# Mutating a minibinder against a Chryseobacterium single-stranded DNA-binding protein

Target, single-stranded DNA-binding protein from Chryseobacterium: MVKPELTFICKIKEIFDLEVFSSGVKKRSINAMVLHRRKVEIFEISFYNKYVTEVDKLNKTGIFKIECIIRSEVFEDKKTEKNTYFTHIIGLTTIKIGNT

Starting minibinder: MVRISVSSAARDRAVAERIIAAAQREFPDLRMTSAVVRPEPGDPRYYKVVASLDDDRELYFLAIVEDDDGTNIRIRKLGERPPDVDQ

All structures and binding changes here come from a computational model of the interface, and none has been measured.

Design 1. After p.Leu53Gln + p.Asp54Arg + p.Leu62Val + p.Glu80Arg, the binder is predicted to show a large loss in affinity relative to the starting sequence, our initial template. The original residues only graze the target: Leu53 at its Phe21, Asp54 at Phe21 and Ser22, Leu62 at Asp77 and Thr84, and Glu80 at Phe75. Such light contacts do not explain why the mutant has no reliable docked position. The two charge reversals may matter, but neither is tested alone.

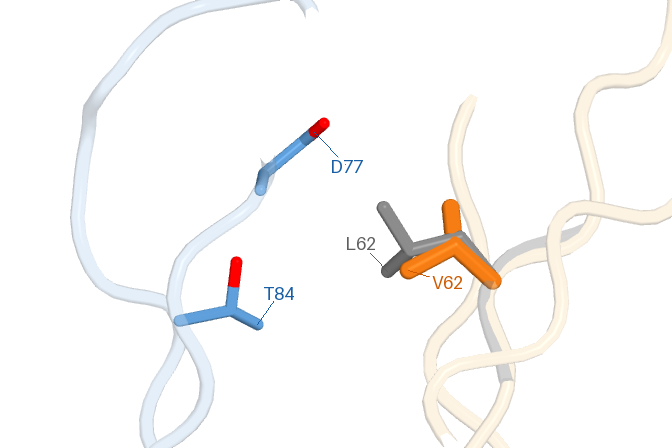
Binder p.Leu62Val, laid onto the template's pose near target Asp77 and Thr84, with the old side chain in gray, the new one in orange and target residues in blue. In every panel, a dashed line is a polar contact in that particular model; the text counts only contacts that most of the models share.

Design 2. Once p.Arg38Tyr + p.Leu53Met is in the sequence, predicted affinity is essentially unchanged. Binder position 38 brushes target Thr87 as either arginine or tyrosine, and position 53 brushes target Phe21 as either leucine or methionine. Both seem too peripheral for these swaps to count, and the template stays.

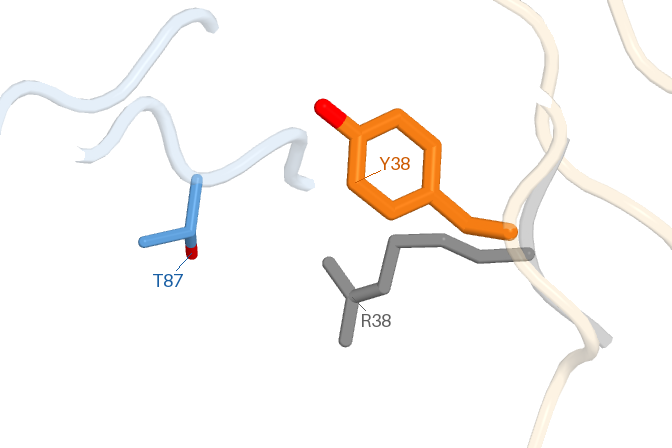
Binder p.Arg38Tyr beside target Thr87.

Design 3. Once p.Tyr60Lys + p.Val85Leu is made, the modelled interaction with the target is severely undermined. In the template, Tyr60 on strand 4 lies against target Glu73, Phe75, Phe86 and His88 and hydrogen-bonds to the histidine, while Val85 rests on target Tyr48. The mutant cannot be placed with confidence. Putting a flexible, charged chain among three rings is the likelier cause, although the leucine may contribute.

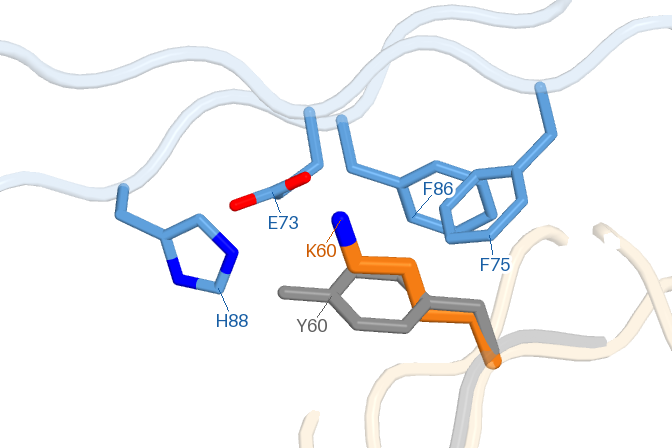
Binder p.Tyr60Lys, laid onto the template's pose among target Glu73, Phe75, Phe86 and His88.

Design 4. After p.Lys48Pro + p.Leu78Glu, the binder is expected to lose much of the template's affinity. Its Lys48, on strand 3, lies along target Thr84 and Phe86 and hydrogen-bonds to the backbone of Tyr85. Its Leu78, on strand 5, sits against target Phe75, Thr84 and Phe86. Proline tends to disrupt strands and glutamate is costly to bury, so either could explain why no convincing complex emerges.

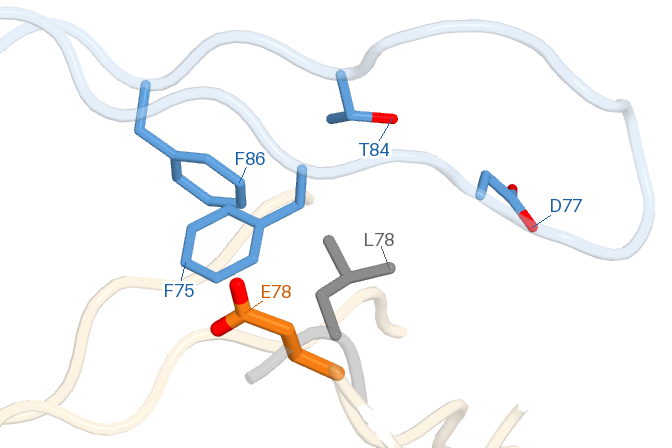
Binder p.Leu78Glu, overlaid on the template's pose near target Phe75, Asp77, Thr84 and Phe86.

Design 5. With p.Pro83Leu in the sequence, computed affinity is higher. The proline, in the binder's C-terminal tail, hardly reaches target Tyr48, whereas leucine nestles against Phe21, Val25 and Tyr48. Covering this hydrophobic patch probably accounts for the gain. Elsewhere, binder Ser5 trades its hydrogen bond to target Glu44 for contact with Phe16. This design becomes the template.

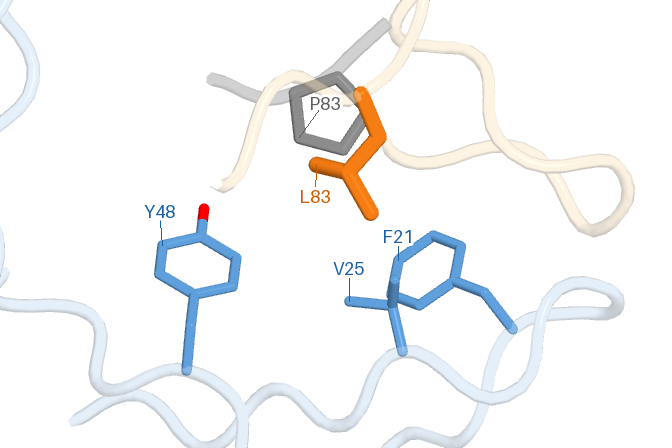
Binder p.Pro83Leu with target Phe21, Val25 and Tyr48.

Design 6. Once p.Leu78Glu is made on its own, the predicted interaction is badly weakened, and no dependable pose remains. The leucine contacts target Phe75, Asp77, Thr84 and Phe86. Glutamate would bring a negative charge between two phenylalanines and next to an aspartate, which likely explains the loss. This mutation could therefore account for design 4 without any help from the proline.

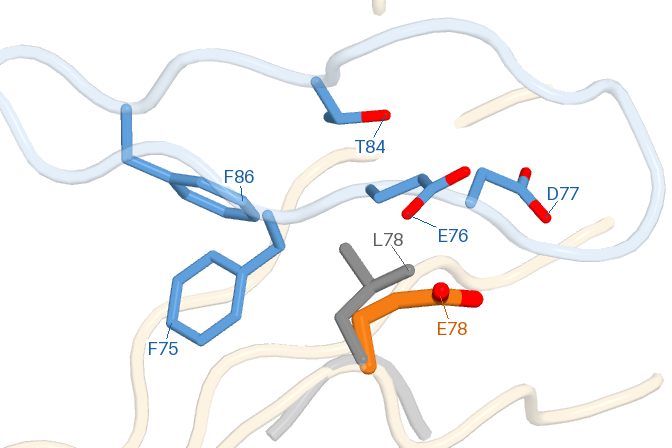
Binder p.Leu78Glu, overlaid on the template's pose near target Phe75, Glu76, Asp77, Thr84 and Phe86.

Design 7. After p.Ser52Val + p.Asp86Trp, the binder is predicted to roughly match the template in affinity. Valine keeps the serine's contact with target Phe21 but cannot hydrogen-bond to Lys27. Tryptophan spreads over target Tyr48, Arg71 and Ile90, where the aspartate only skimmed Arg71. Among smaller shifts, binder Thr33 loses its bond to target Glu19 and binder Ser5 regains its bond to Glu44. Gains and losses may cancel, and neither mutation is kept.

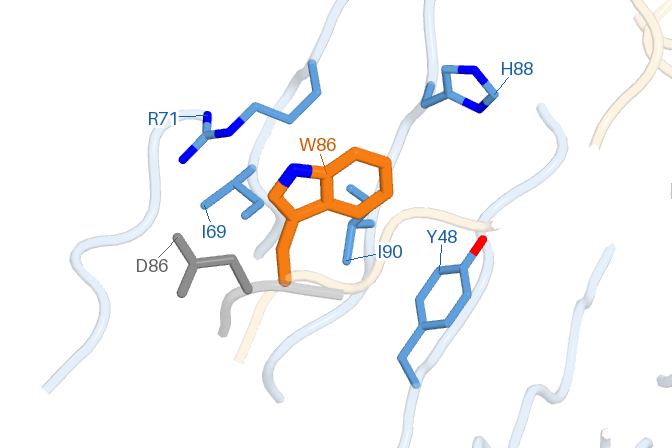
Binder p.Asp86Trp with target Tyr48, Ile69, Arg71, His88 and Ile90.

Design 8. Once p.Arg3Glu + p.Ala9Leu + p.Asp56Asn + p.Tyr60Trp is in the sequence, expected affinity is far lower. The template's Arg3 forms a salt bridge with target Glu19, which a glutamate would repel. Its Asp56 hydrogen-bonds to target Ser22 and Ser23, bonds that neutral asparagine might weaken, and its Ala9 has no lasting contact. Tryptophan keeps position 60 aromatic but is bulkier and lacks the hydroxyl. With no trustworthy pose and several suspects, the cause stays open.

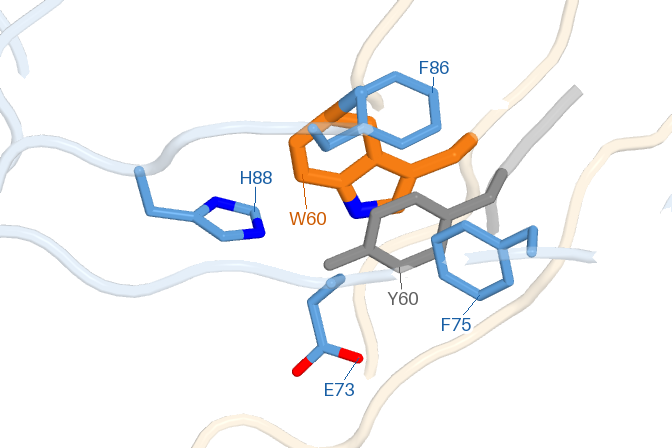
Binder p.Tyr60Trp among target Glu73, Phe75, Phe86 and His88.

Design 9. With p.Asp54His + p.Tyr60Gln made, the modelled interaction is sharply weakened, and the binder's placement becomes uncertain. Its Asp54 only brushes target Ser22, so suspicion falls mainly on position 60. Glutamine can form hydrogen bonds, but it has no ring to lay against target Phe75, Phe86 and His88.

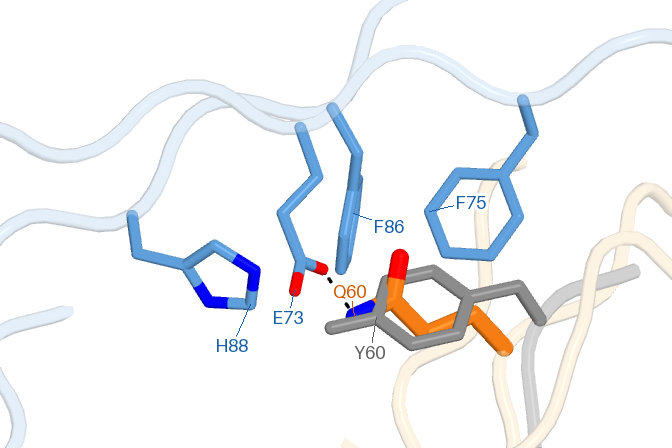
Binder p.Tyr60Gln among target Glu73, Phe75, Phe86 and His88.

Design 10. After p.Arg57Asn, the binder shows near parity with the template in predicted affinity. Neither side chain at this strand 4 position keeps steady contact with the target. Elsewhere, binder Arg74 and Arg76 no longer sit close to the like-charged target Lys79, while binder Asp84 loses its salt bridge to target Arg71. These shifts may offset each other, and the template is retained.

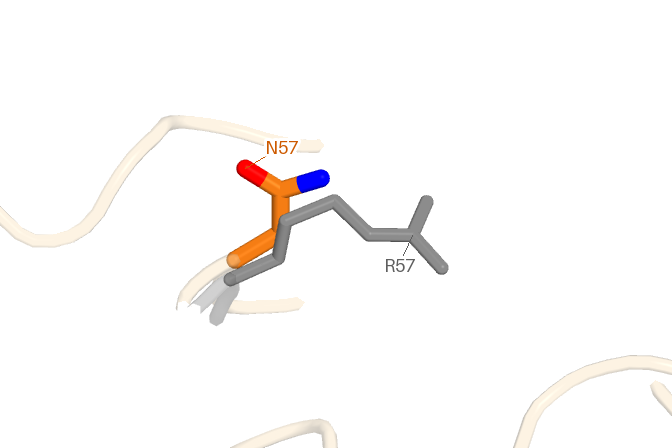
Binder p.Arg57Asn, with no target residue close enough to be drawn.

Design 11. Once p.Thr33Val + p.Asp84Pro is in the sequence, predicted affinity is higher. On strand 2, the threonine's hydrogen bond to target Glu19 gives way to valine packing against Glu19 and Phe21. In the tail, the aspartate's salt bridge to target Arg71 gives way to proline resting on Tyr48, His88 and Ile90, while binder Leu83 leaves Tyr48. New hydrogen bonds also link binder Arg3, Ser5 and Asp54 to target Ser29, Glu44 and Ser22, respectively. Both mutations swap a polar contact for nonpolar coverage of target rings, which plausibly helps, though their shares cannot be separated. The pair joins the template.

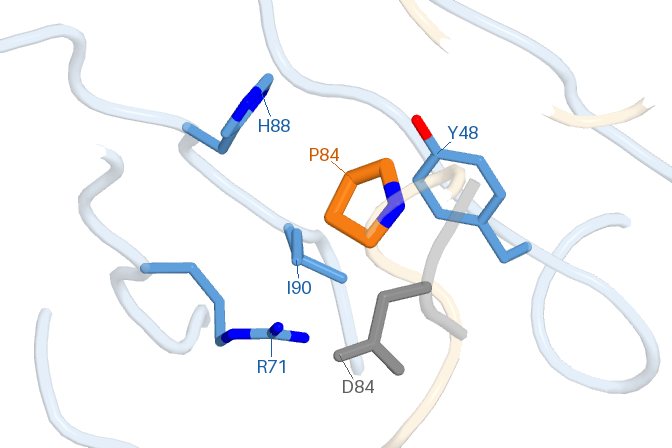
Binder p.Asp84Pro with target Tyr48, Arg71, His88 and Ile90.

Design 12. Once p.Tyr60Lys + p.Asp86Arg is made, the computed interaction is heavily undermined. The lysine still touches target Phe75 and Phe86 and forms a salt bridge with Glu73, but it loses His88, and binder Arg81 loses its own bridge to Glu73. Binder Glu58 also ends up near that acidic residue. At position 86, a backbone hydrogen bond to target Arg71 fades to glancing contact with Ile69 and Arg71. The new salt bridge appears to be poor compensation for all this.

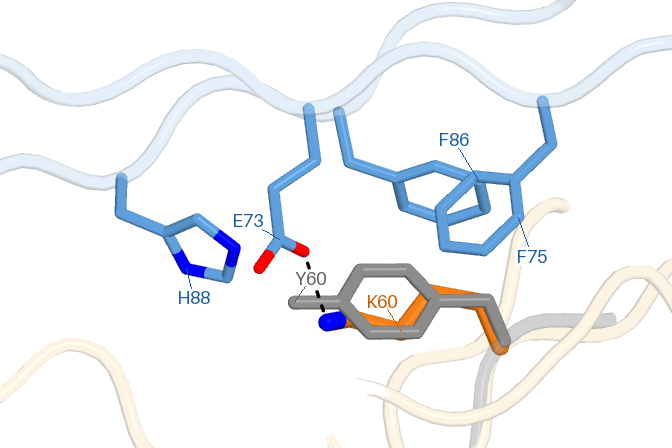
Binder p.Tyr60Lys among target Glu73, Phe75, Phe86 and His88.

Design 13. After p.Tyr60Val, the binder is predicted to suffer a large drop in affinity. Valine still contacts target Phe75 and Phe86 but reaches neither Glu73 nor His88, and a new hydrogen bond from binder Arg81 to His88 does not make up the difference. This single mutation shows that position 60 matters by itself. Taken with the lysine, glutamine and tryptophan designs, it suggests the site suits tyrosine's particular combination of ring, size and hydroxyl.

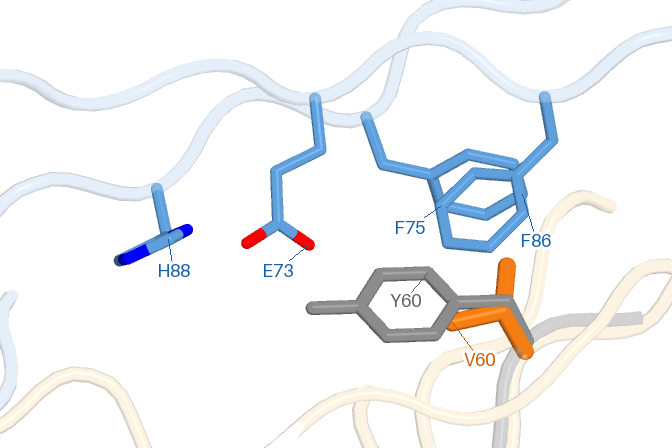
Binder p.Tyr60Val among target Glu73, Phe75, Phe86 and His88.

Design 14. With p.Ala9Pro in the sequence, expected affinity is about the same. Alanine and proline both just skim target Val40 and Ile42, and no other contacts change. This binder loop seems to accommodate proline without benefit, so the template keeps its alanine.

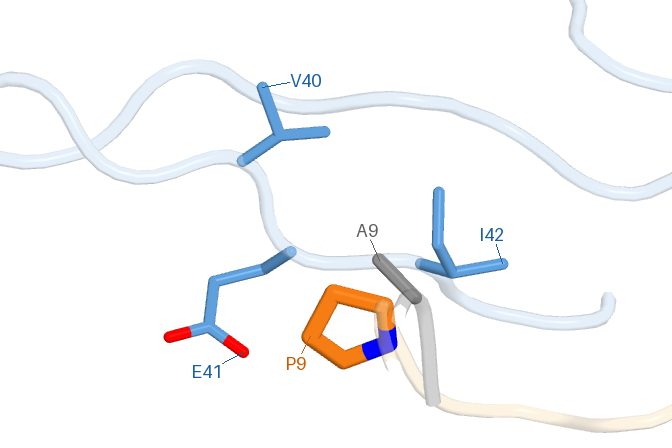
Binder p.Ala9Pro near target Val40, Glu41 and Ile42.

Design 15. Once p.Ser7Gly + p.Val50Ala + p.Asp55Thr + p.Leu62Val is made, the predicted interaction is strengthened. The mutated sites offer little explanation. Binder positions 7, 55 and 62 still only graze target Ile42, Ser22 and Asp77, respectively, and Ala50 touches target Phe86 less than the valine did. The gains appear elsewhere: binder Ser34 hydrogen-bonds to target Lys27, binder Glu58 meets His88, and binder Asp86 meets Ile69. The binder's Arg74 and Arg76 also lose their unfavorable charge pairing with target Lys79. Smaller side chains may let the surfaces settle together, but no one mutation can be credited. All four are carried forward, including the Val62 also present in design 1.

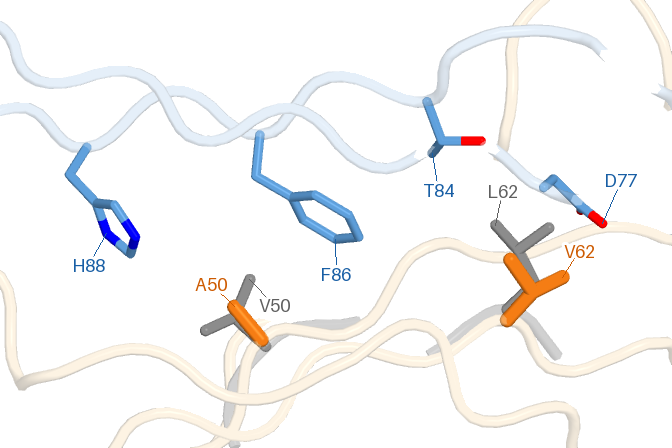
Binder p.Val50Ala + p.Leu62Val near target Asp77, Thr84, Phe86 and His88.

Design 16. After p.Ser5Asp + p.Val62Lys + p.Glu80Asp + p.Arg81Trp, the binder is predicted to lose affinity relative to the template. Its Ser5 on strand 1 hydrogen-bonds to target Asn31 and Glu44. Aspartate keeps the first bond and touches Phe16, but sets a negative charge beside Glu44, whose salt bridge with binder Arg3 disappears. Trp81 hydrogen-bonds to target Glu73, yet gives up the arginine's salt bridge there and its contact with Phe75. Lys62 gains a salt bridge to target Asp77 and a hydrogen bond to Thr84, while position 80 stays marginal. The losses around the two target glutamates probably outweigh what the lysine adds.

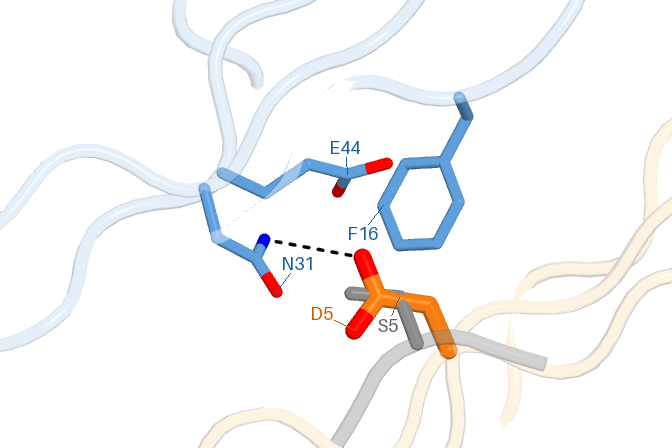
Binder p.Ser5Asp with target Phe16, Asn31 and Glu44.

The best design overall is design 15, which has a confidently modelled interface and is predicted to bind far better than the start. It carries p.Ser7Gly + p.Thr33Val + p.Val50Ala + p.Asp55Thr + p.Leu62Val + p.Pro83Leu + p.Asp84Pro.

Final sequence: MVRISVGSAARDRAVAERIIAAAQREFPDLRMVSAVVRPEPGDPRYYKVAASLDTDRELYFVAIVEDDDGTNIRIRKLGERPLPVDQ

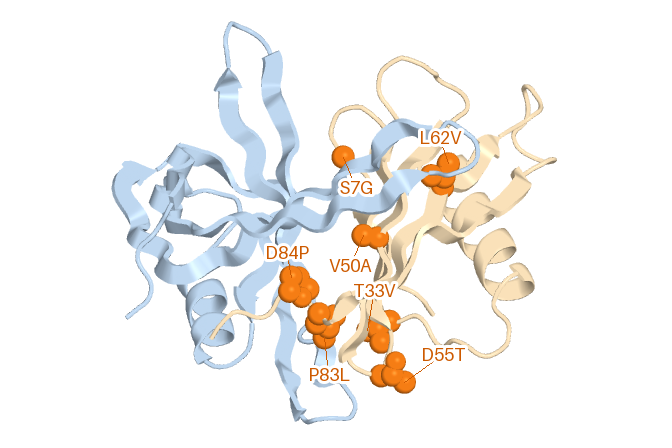
The final complex, with the target in pale blue, the binder in pale orange and the side chains that differ from the start as orange spheres.

Above all, the predictions favor a binder that covers this target's aromatic side chains. The patch around target Phe75, Phe86 and His88 prefers tyrosine at binder position 60 and a hydrophobic residue such as leucine at 78, with Lys48 alongside. Further nonpolar cover comes from binder Leu83 and Val33 on target Phe21, and from binder Pro84 and Val85 on target Tyr48.

Around these patches, the favored design matches polar partners, although they are not tested one at a time. Binder Arg3 pairs with target Glu19 and Glu44, binder Arg81 with Glu73, binder Arg76 with Asp77, and binder Asp86 with Arg71. The binder's serines supply hydrogen bonds, Ser5 to target Asn31 and Glu44 and Ser34 and Ser52 to target Lys27, while its Asp54 and Asp56 hold the target's Ser22–Ser23 loop.

The predictions argue most clearly against replacing binder Tyr60 or putting an acid at position 78. More tentatively, they discourage acids at binder positions 3 and 5, which face target glutamates, and the loss of Arg81. The swaps at peripheral binder positions 9, 38, 53 and 57 that could be judged apart from larger changes make little predicted difference.